Designing a minibinder for a Serratia AraC-type protein

The target is an AraC-type arabinose-binding/dimerisation domain-containing protein from Serratia.

Target sequence: MKLHSERLLHAKKHLTPWHQHQQGQVYLLSHGMMMLETAGQQWAMTAGNLGWLPPHCPHQALACGKVIGWILYLPEACCNTLAATPRLTAANALSSALVERIAQFSAPLDMAQQRLVEVLLDEMRSEEAEPLQLPLPQDARLLKIAYGLLNDPANDRQQGEWAAWAGLSPAPLADALCRKPV

Starting binder sequence: MILAIAPDDDDTATVAYRFRGLFVFARYRLDDGDGRPDEVLIYYRDDDGRSRVFEIDGPVSDEFLRRFL

Predicted starting complex, target first:
Amino acid sequence: MKLHSERLLHAKKHLTPWHQHQQGQVYLLSHGMMMLETAGQQWAMTAGNLGWLPPHCPHQALACGKVIGWILYLPEACCNTLAATPRLTAANALSSALVERIAQFSAPLDMAQQRLVEVLLDEMRSEEAEPLQLPLPQDARLLKIAYGLLNDPANDRQQGEWAAWAGLSPAPLADALCRKPV
Amino acid sequence: MILAIAPDDDDTATVAYRFRGLFVFARYRLDDGDGRPDEVLIYYRDDDGRSRVFEIDGPVSDEFLRRFL
Repeated sequence: MKLHSERLLHAKKHLTPWHQHQQGQVYLLSHGMMMLETAGQQWAMTAGNLGWLPPHCPHQALACGKVIGWILYLPEACCNTLAATPRLTAANALSSALVERIAQFSAPLDMAQQRLVEVLLDEMRSEEAEPLQLPLPQDARLLKIAYGLLNDPANDRQQGEWAAWAGLSPAPLADALCRKPV
Repeated sequence: MILAIAPDDDDTATVAYRFRGLFVFARYRLDDGDGRPDEVLIYYRDDDGRSRVFEIDGPVSDEFLRRFL
């Protein structure tokens, strides 16, 4: 099995341009936040999320600042029973430990190492039925920020004000900001 | 809509949210914030389908916001 891994390390914001590859790709973040984009779909990925990109899936990523994590590149042959579409799920303690352990492997894998990869694949298959939900934060300071945003009647106006202040007026942006309610 | 909230550093947190087709990252100070972010990244696709990132660094004055909004 020709498995490859990379450390996901960004010290500051970073846009990875659109690309694709034969391997399926598993993301696990341990720190920070990223946007992951595929055709017509965008996700916010944080620490403790497990991201899945099937083989040959064009994608782009934007790290908003410091990001730490791992990327596993799975051979296409390993991916036939995994989701055919991108997914973002919560990593449980088992899948997190498996990704971190497998990321230390060097090809070729022995039989014990291959069994650990197969267990990760089993975990990823079983999580298809329970999509990620955004829980309320437990930290009181994060909760204050979340409630401020949710309860501010000018919140949409303030966000639009930032875009307008920055001089962003490409046609799609202007259309999104100027759409009238019916 | 809020998509995610996570700590960034010991004294900051990042909120990811969507606003009218824009994907926005906003960084907030946790302990001495005034409810305004100190960094904003706006991701969008232009008319040609190219990915663009616009960045606002540092605190934006209330006077500037009021003058343009």

All structures and binding effects here come from computation, not measurement.

Q: Would the R20Q candidate outcompete the starting binder for the target?

A: No, it is predicted to lose. The binder's loop residue R20 rests against target L177, whereas glutamine only grazes target A176 through R179. Arginine's longer reach may matter. The starting binder remains the parent sequence.

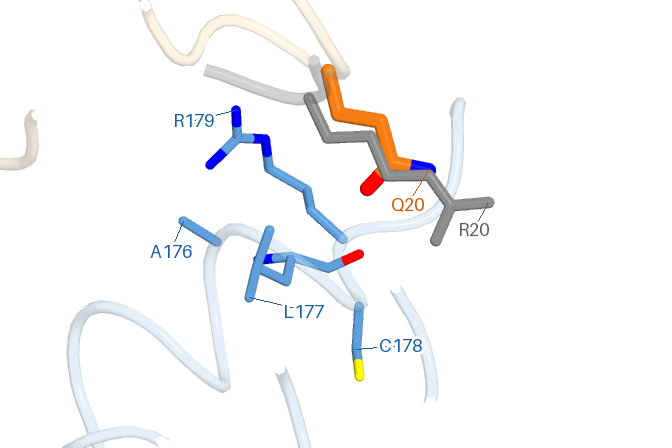
R20Q is shown with the old side chain in gray, the new one in orange, and target A176, L177, C178 and R179 in blue. Only one of the repeated predictions is pictured each time, with dashes for its possible hydrogen bonds; only those that persist from model to model count as bonds in the text.

Q: If I56L is made, would you call the result a stronger or weaker binder?

A: Neither; predicted binding is comparable. On the binder's fifth strand, I56 lies against target W162 and W165. Leucine, similarly large and nonpolar, keeps only W165, suggesting that this W162 contact adds little. The mutation is not kept.

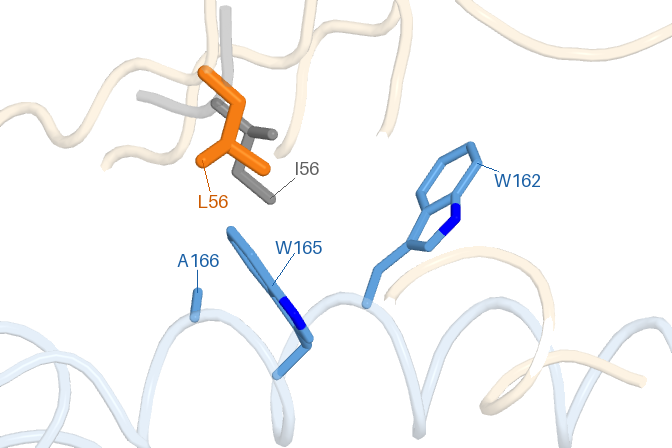
I56L is shown with target W162, W165 and A166.

Q: Does I56T damage binding to the target?

A: It doesn't; predicted binding improves. The smaller, polar threonine gives up both target tryptophans and finds no lasting partner, so the contacts do not explain the gain. I56T joins the parent sequence.

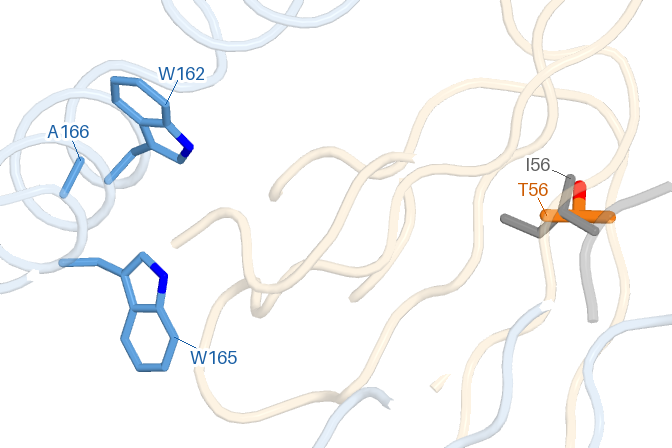
I56T is shown with target W162, W165 and A166.

Q: Would F19A/Y28Q outcompete the parent sequence?

A: No, it is expected to lose. On the binder's second strand, F19 only skims the target, and alanine makes no lasting contact. On the third, Y28 leans on target helix residue I145, which glutamine merely brushes. Lost nonpolar packing could be the cost, but the binder also shifts, and neither mutation is tested alone.

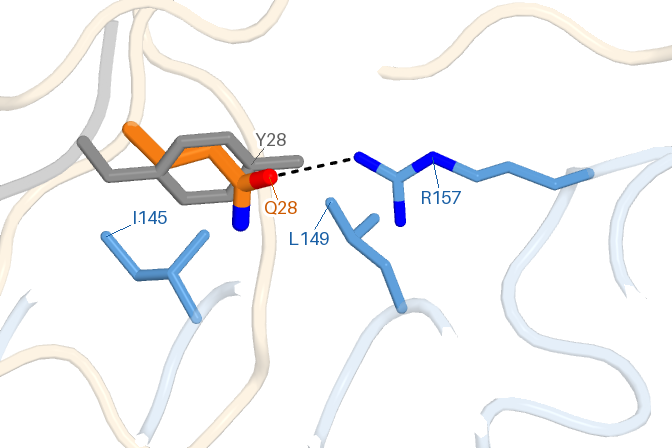
Y28Q is shown with target I145, L149 and R157.

Q: Does I2E/L3F make a stronger or weaker binder?

A: Much weaker, by prediction, with no reliable bound arrangement. On the binder's first strand, I2 nestles among target L134, A146, L149, L150 and W162, while L3 hardly reaches the target. A charge in that hydrophobic patch is probably costly, though the bulkier phenylalanine may contribute.

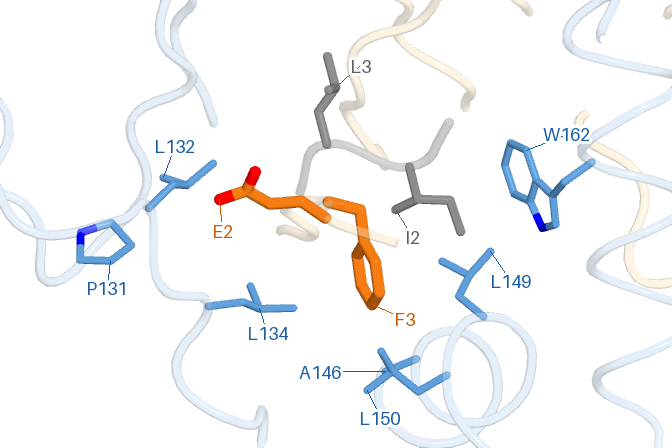
I2E/L3F is shown with target residues including L134, A146, L149, L150 and W162.

Q: Does F23Y damage binding?

A: It does; predicted binding suffers greatly. The binder's third-strand F23 lies against target M35, Q42, W43 and A44. Tyrosine keeps the first two and hydrogen-bonds to the Q42 backbone, but loses W43 and A44 as the binder shifts. Accommodating the hydroxyl seems to cost more than the new bond returns.

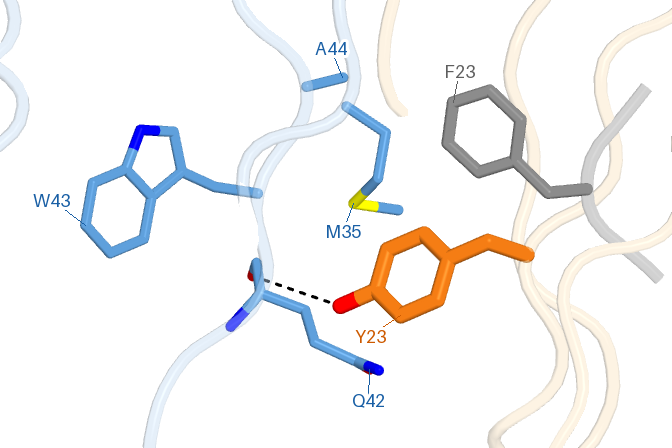
F23Y is shown with target M35, Q42, W43 and A44.

Q: Would F25Q/D32T outcompete the parent sequence?

A: No, it is predicted to lose badly. The binder's third-strand F25 covers target M33, M34, M35, L62 and C64. In a shifted complex, glutamine retains only C64, hydrogen-bonding to its backbone. Binder loop position 32 has no lasting contact either way, so the lost ring is the likelier cause, though it is not isolated.

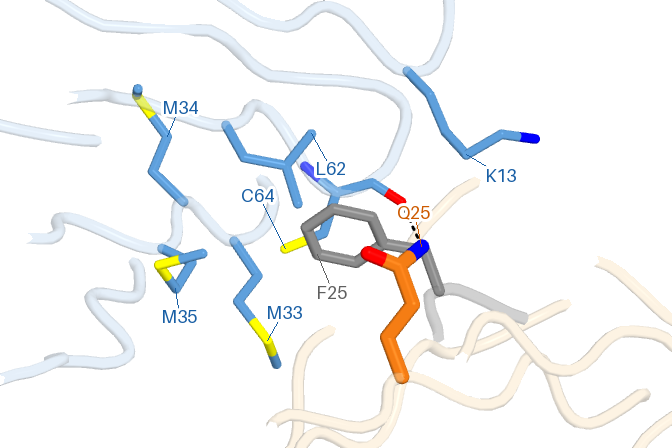
F25Q is shown with target K13, M33, M34, M35, L62 and C64.

Q: With G33D/D47A, is the binder stronger or weaker?

A: Stronger, as modelled. Neither binder loop position engages the target beforehand. Afterward, D33 just brushes target K144, hinting at charge attraction, and A47 still has no partner. The binder repositions: its F23 gains target C64 and its L30 gains target L142, while its R18 loses a hydrogen bond to target Q42. Neither mutation can be credited alone, and both join I56T in the parent sequence.

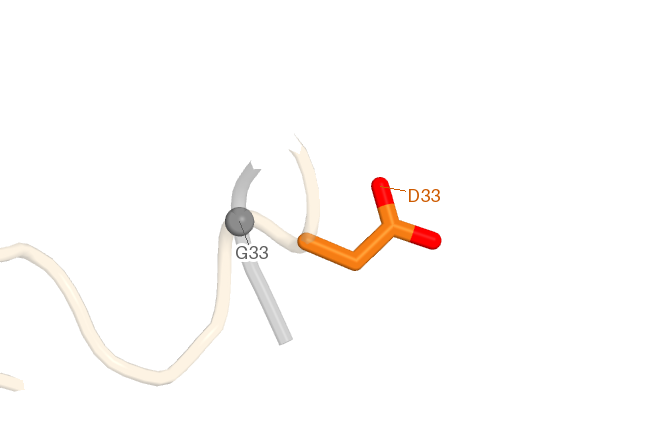
G33D is shown with the old binder laid onto the new pose and no target residue near enough to draw.

Q: Does S51L damage binding?

A: It does; computed binding suffers severely, and the binder cannot be placed reliably. Its fifth-strand S51 hydrogen-bonds to target Q60. Leucine cannot make that bond and may crowd the site.

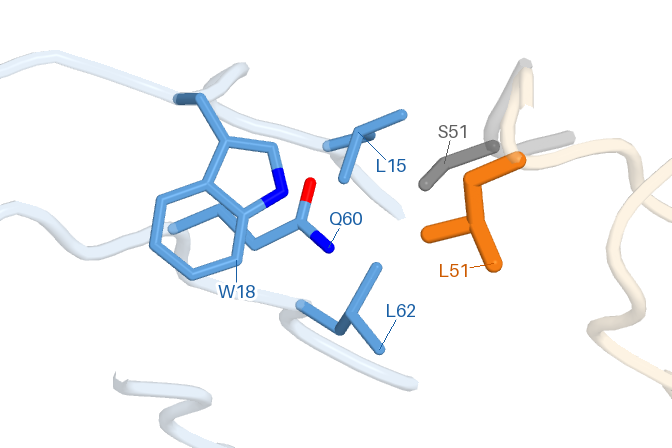
S51L is shown with target L15, W18, Q60 and L62.

Q: Would the I5K candidate outcompete the parent sequence?

A: No, it is expected to fall far behind, and no convincing complex emerges. The binder's first-strand I5 fits against target P137, L142, I145 and A146. Lysine would presumably bury a charge among nonpolar side chains that cannot offset it.

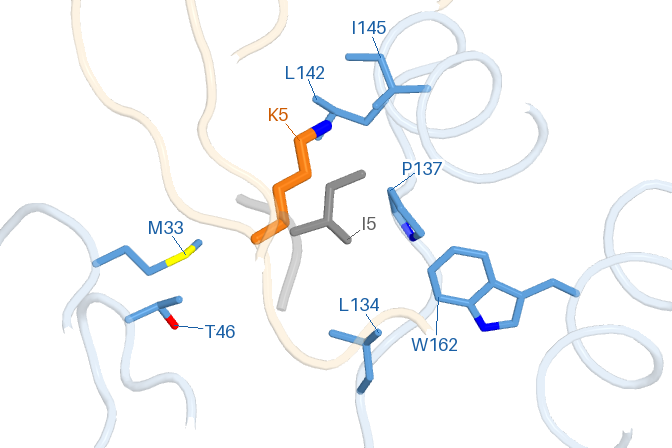
I5K is laid onto the earlier pose, with target residues including P137, L142 and I145.

Q: Would you call A16E/F23N a stronger or weaker binder?

A: Far weaker in the prediction, with no dependable placement. The binder's second-strand A16 grazes target M33 and A44, while its F23 now sits against target M35, A44 and C64. Both mutations bring polar groups to a largely nonpolar surface, so either could be responsible.

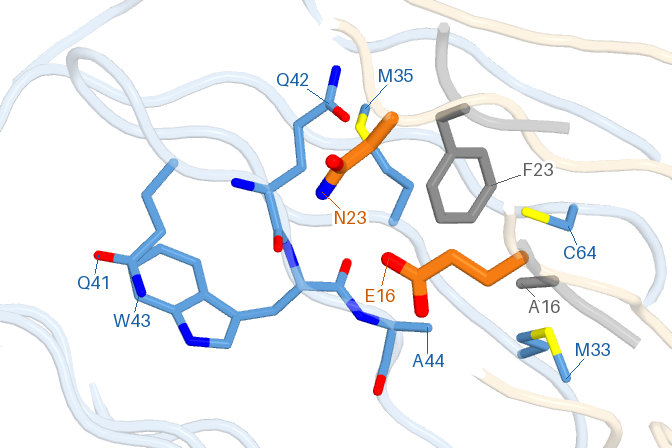
A16E/F23N is laid onto the earlier pose, with target residues including M33, M35, A44 and C64.

Q: Does G21D/S51A damage binding?

A: It does; predicted binding drops sharply. Binder loop position 21 brushes target Q42 before and after. Alanine at binder position 51 loses the hydrogen bond to target Q60, and the binder's I2 and I5 shed some packing. The missing hydroxyl would also account for S51L, though replacing a flexible glycine may strain the loop.

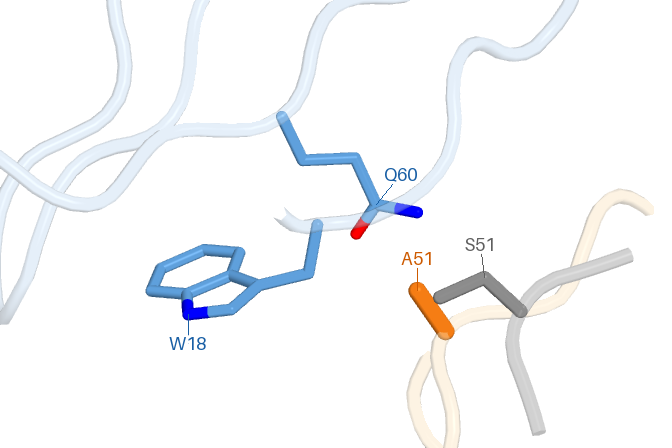
S51A is shown with target W18 and Q60.

Q: Would A16S/F25Y outcompete the parent sequence?

A: No, it is predicted to lose heavily, and its bound position is uncertain. The binder's F25 rests on target M33 and C64, and its A16 lies near target M33 and A44. Each mutation adds a hydroxyl that this surface may be unable to satisfy, but their effects cannot be separated.

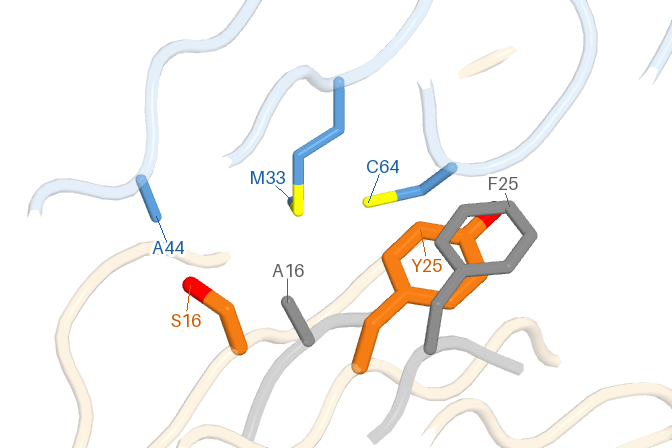
A16S/F25Y is shown with target M33, A44 and C64.

Q: If D8T/Y28L is made, is the result stronger or weaker?

A: Weaker, as computed. The binder's first-strand D8 hydrogen-bonds to target H31, whereas threonine rests against target G32. Leucine keeps the contact that binder Y28 makes with target I145. The lost hydrogen bond is a plausible cause, but so is the lost ring, and the binder shifts too.

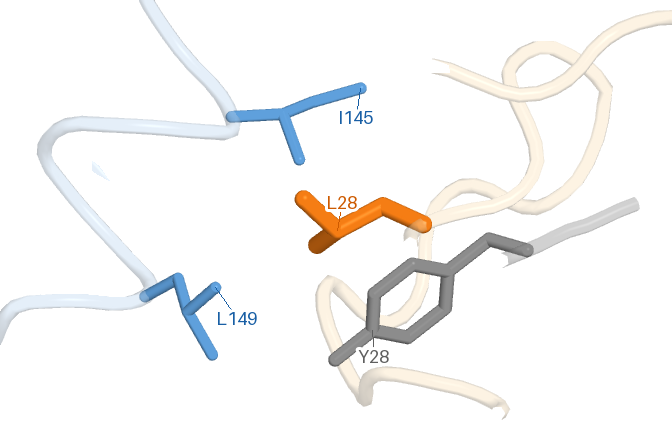
Y28L is shown with target I145 and L149.

Q: Does A16V/Y43L damage binding?

A: It does; modelled binding suffers greatly, leaving no trustworthy complex. The binder's fourth-strand Y43 lies against target L15 and M35 and hydrogen-bonds to target E37 and Q60. Leucine can supply neither bond. Valine at binder position 16 may also crowd target M33 and A44, so the blame could be shared.

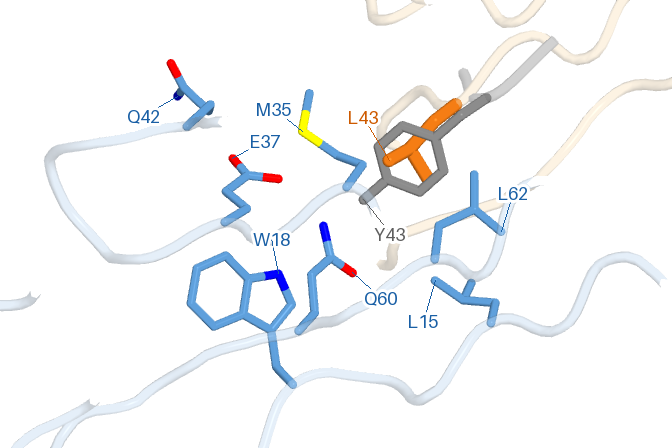
Y43L is shown with target residues including L15, M35, E37 and Q60.

Q: Would the F23K candidate outcompete the parent sequence?

A: No, it is predicted to lose by a wide margin and cannot be positioned with confidence. A flexible, charged chain replaces the ring lying on target M35, A44 and C64. Together with F23Y, this suggests that the site prefers a wholly nonpolar side chain.

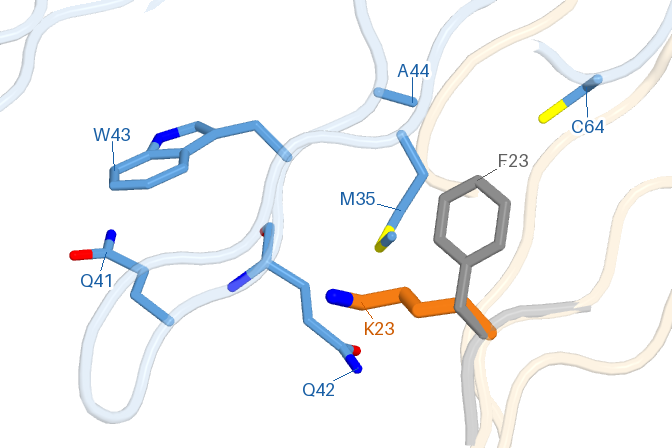
F23K is laid onto the earlier pose, with target residues including M35, A44 and C64.

The best design carries G33D/D47A/I56T and is predicted to bind far better than the starting binder.

Final sequence: MILAIAPDDDDTATVAYRFRGLFVFARYRLDDDDGRPDEVLIYYRDADGRSRVFETDGPVSDEFLRRFL

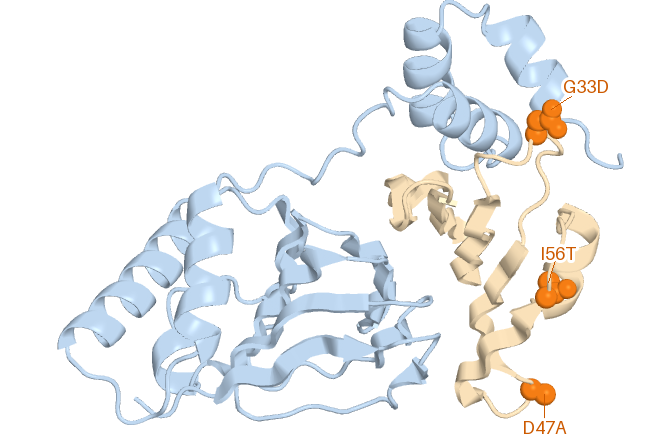
The final complex is shown with the target in pale blue, the binder in pale orange, and side chains that differ from the start as orange spheres.

For this target, the predictions favor a binder that covers two nonpolar patches. Aliphatic side chains at binder I2 and I5 meet the surface around target L142, I145, A146 and L149, while phenylalanines at binder 23 and 25 cover target M33, M35, A44 and C64. Alongside, they favor hydroxyl-bearing residues: binder Y43 for target E37 and Q60, and the small S51 for target Q60. Single mutations support the roles of binder I5, F23 and S51. The evidence for its I2, F25 and Y43, and for keeping D8, Y28 and a small A16, comes from paired mutations and is less certain.

The predicted gains come from positions with little or no target contact in the final complex. The predictions disfavor placing charges or polar groups on either nonpolar patch, even when a new hydrogen bond forms, and removing the hydroxyls that reach target E37 and Q60.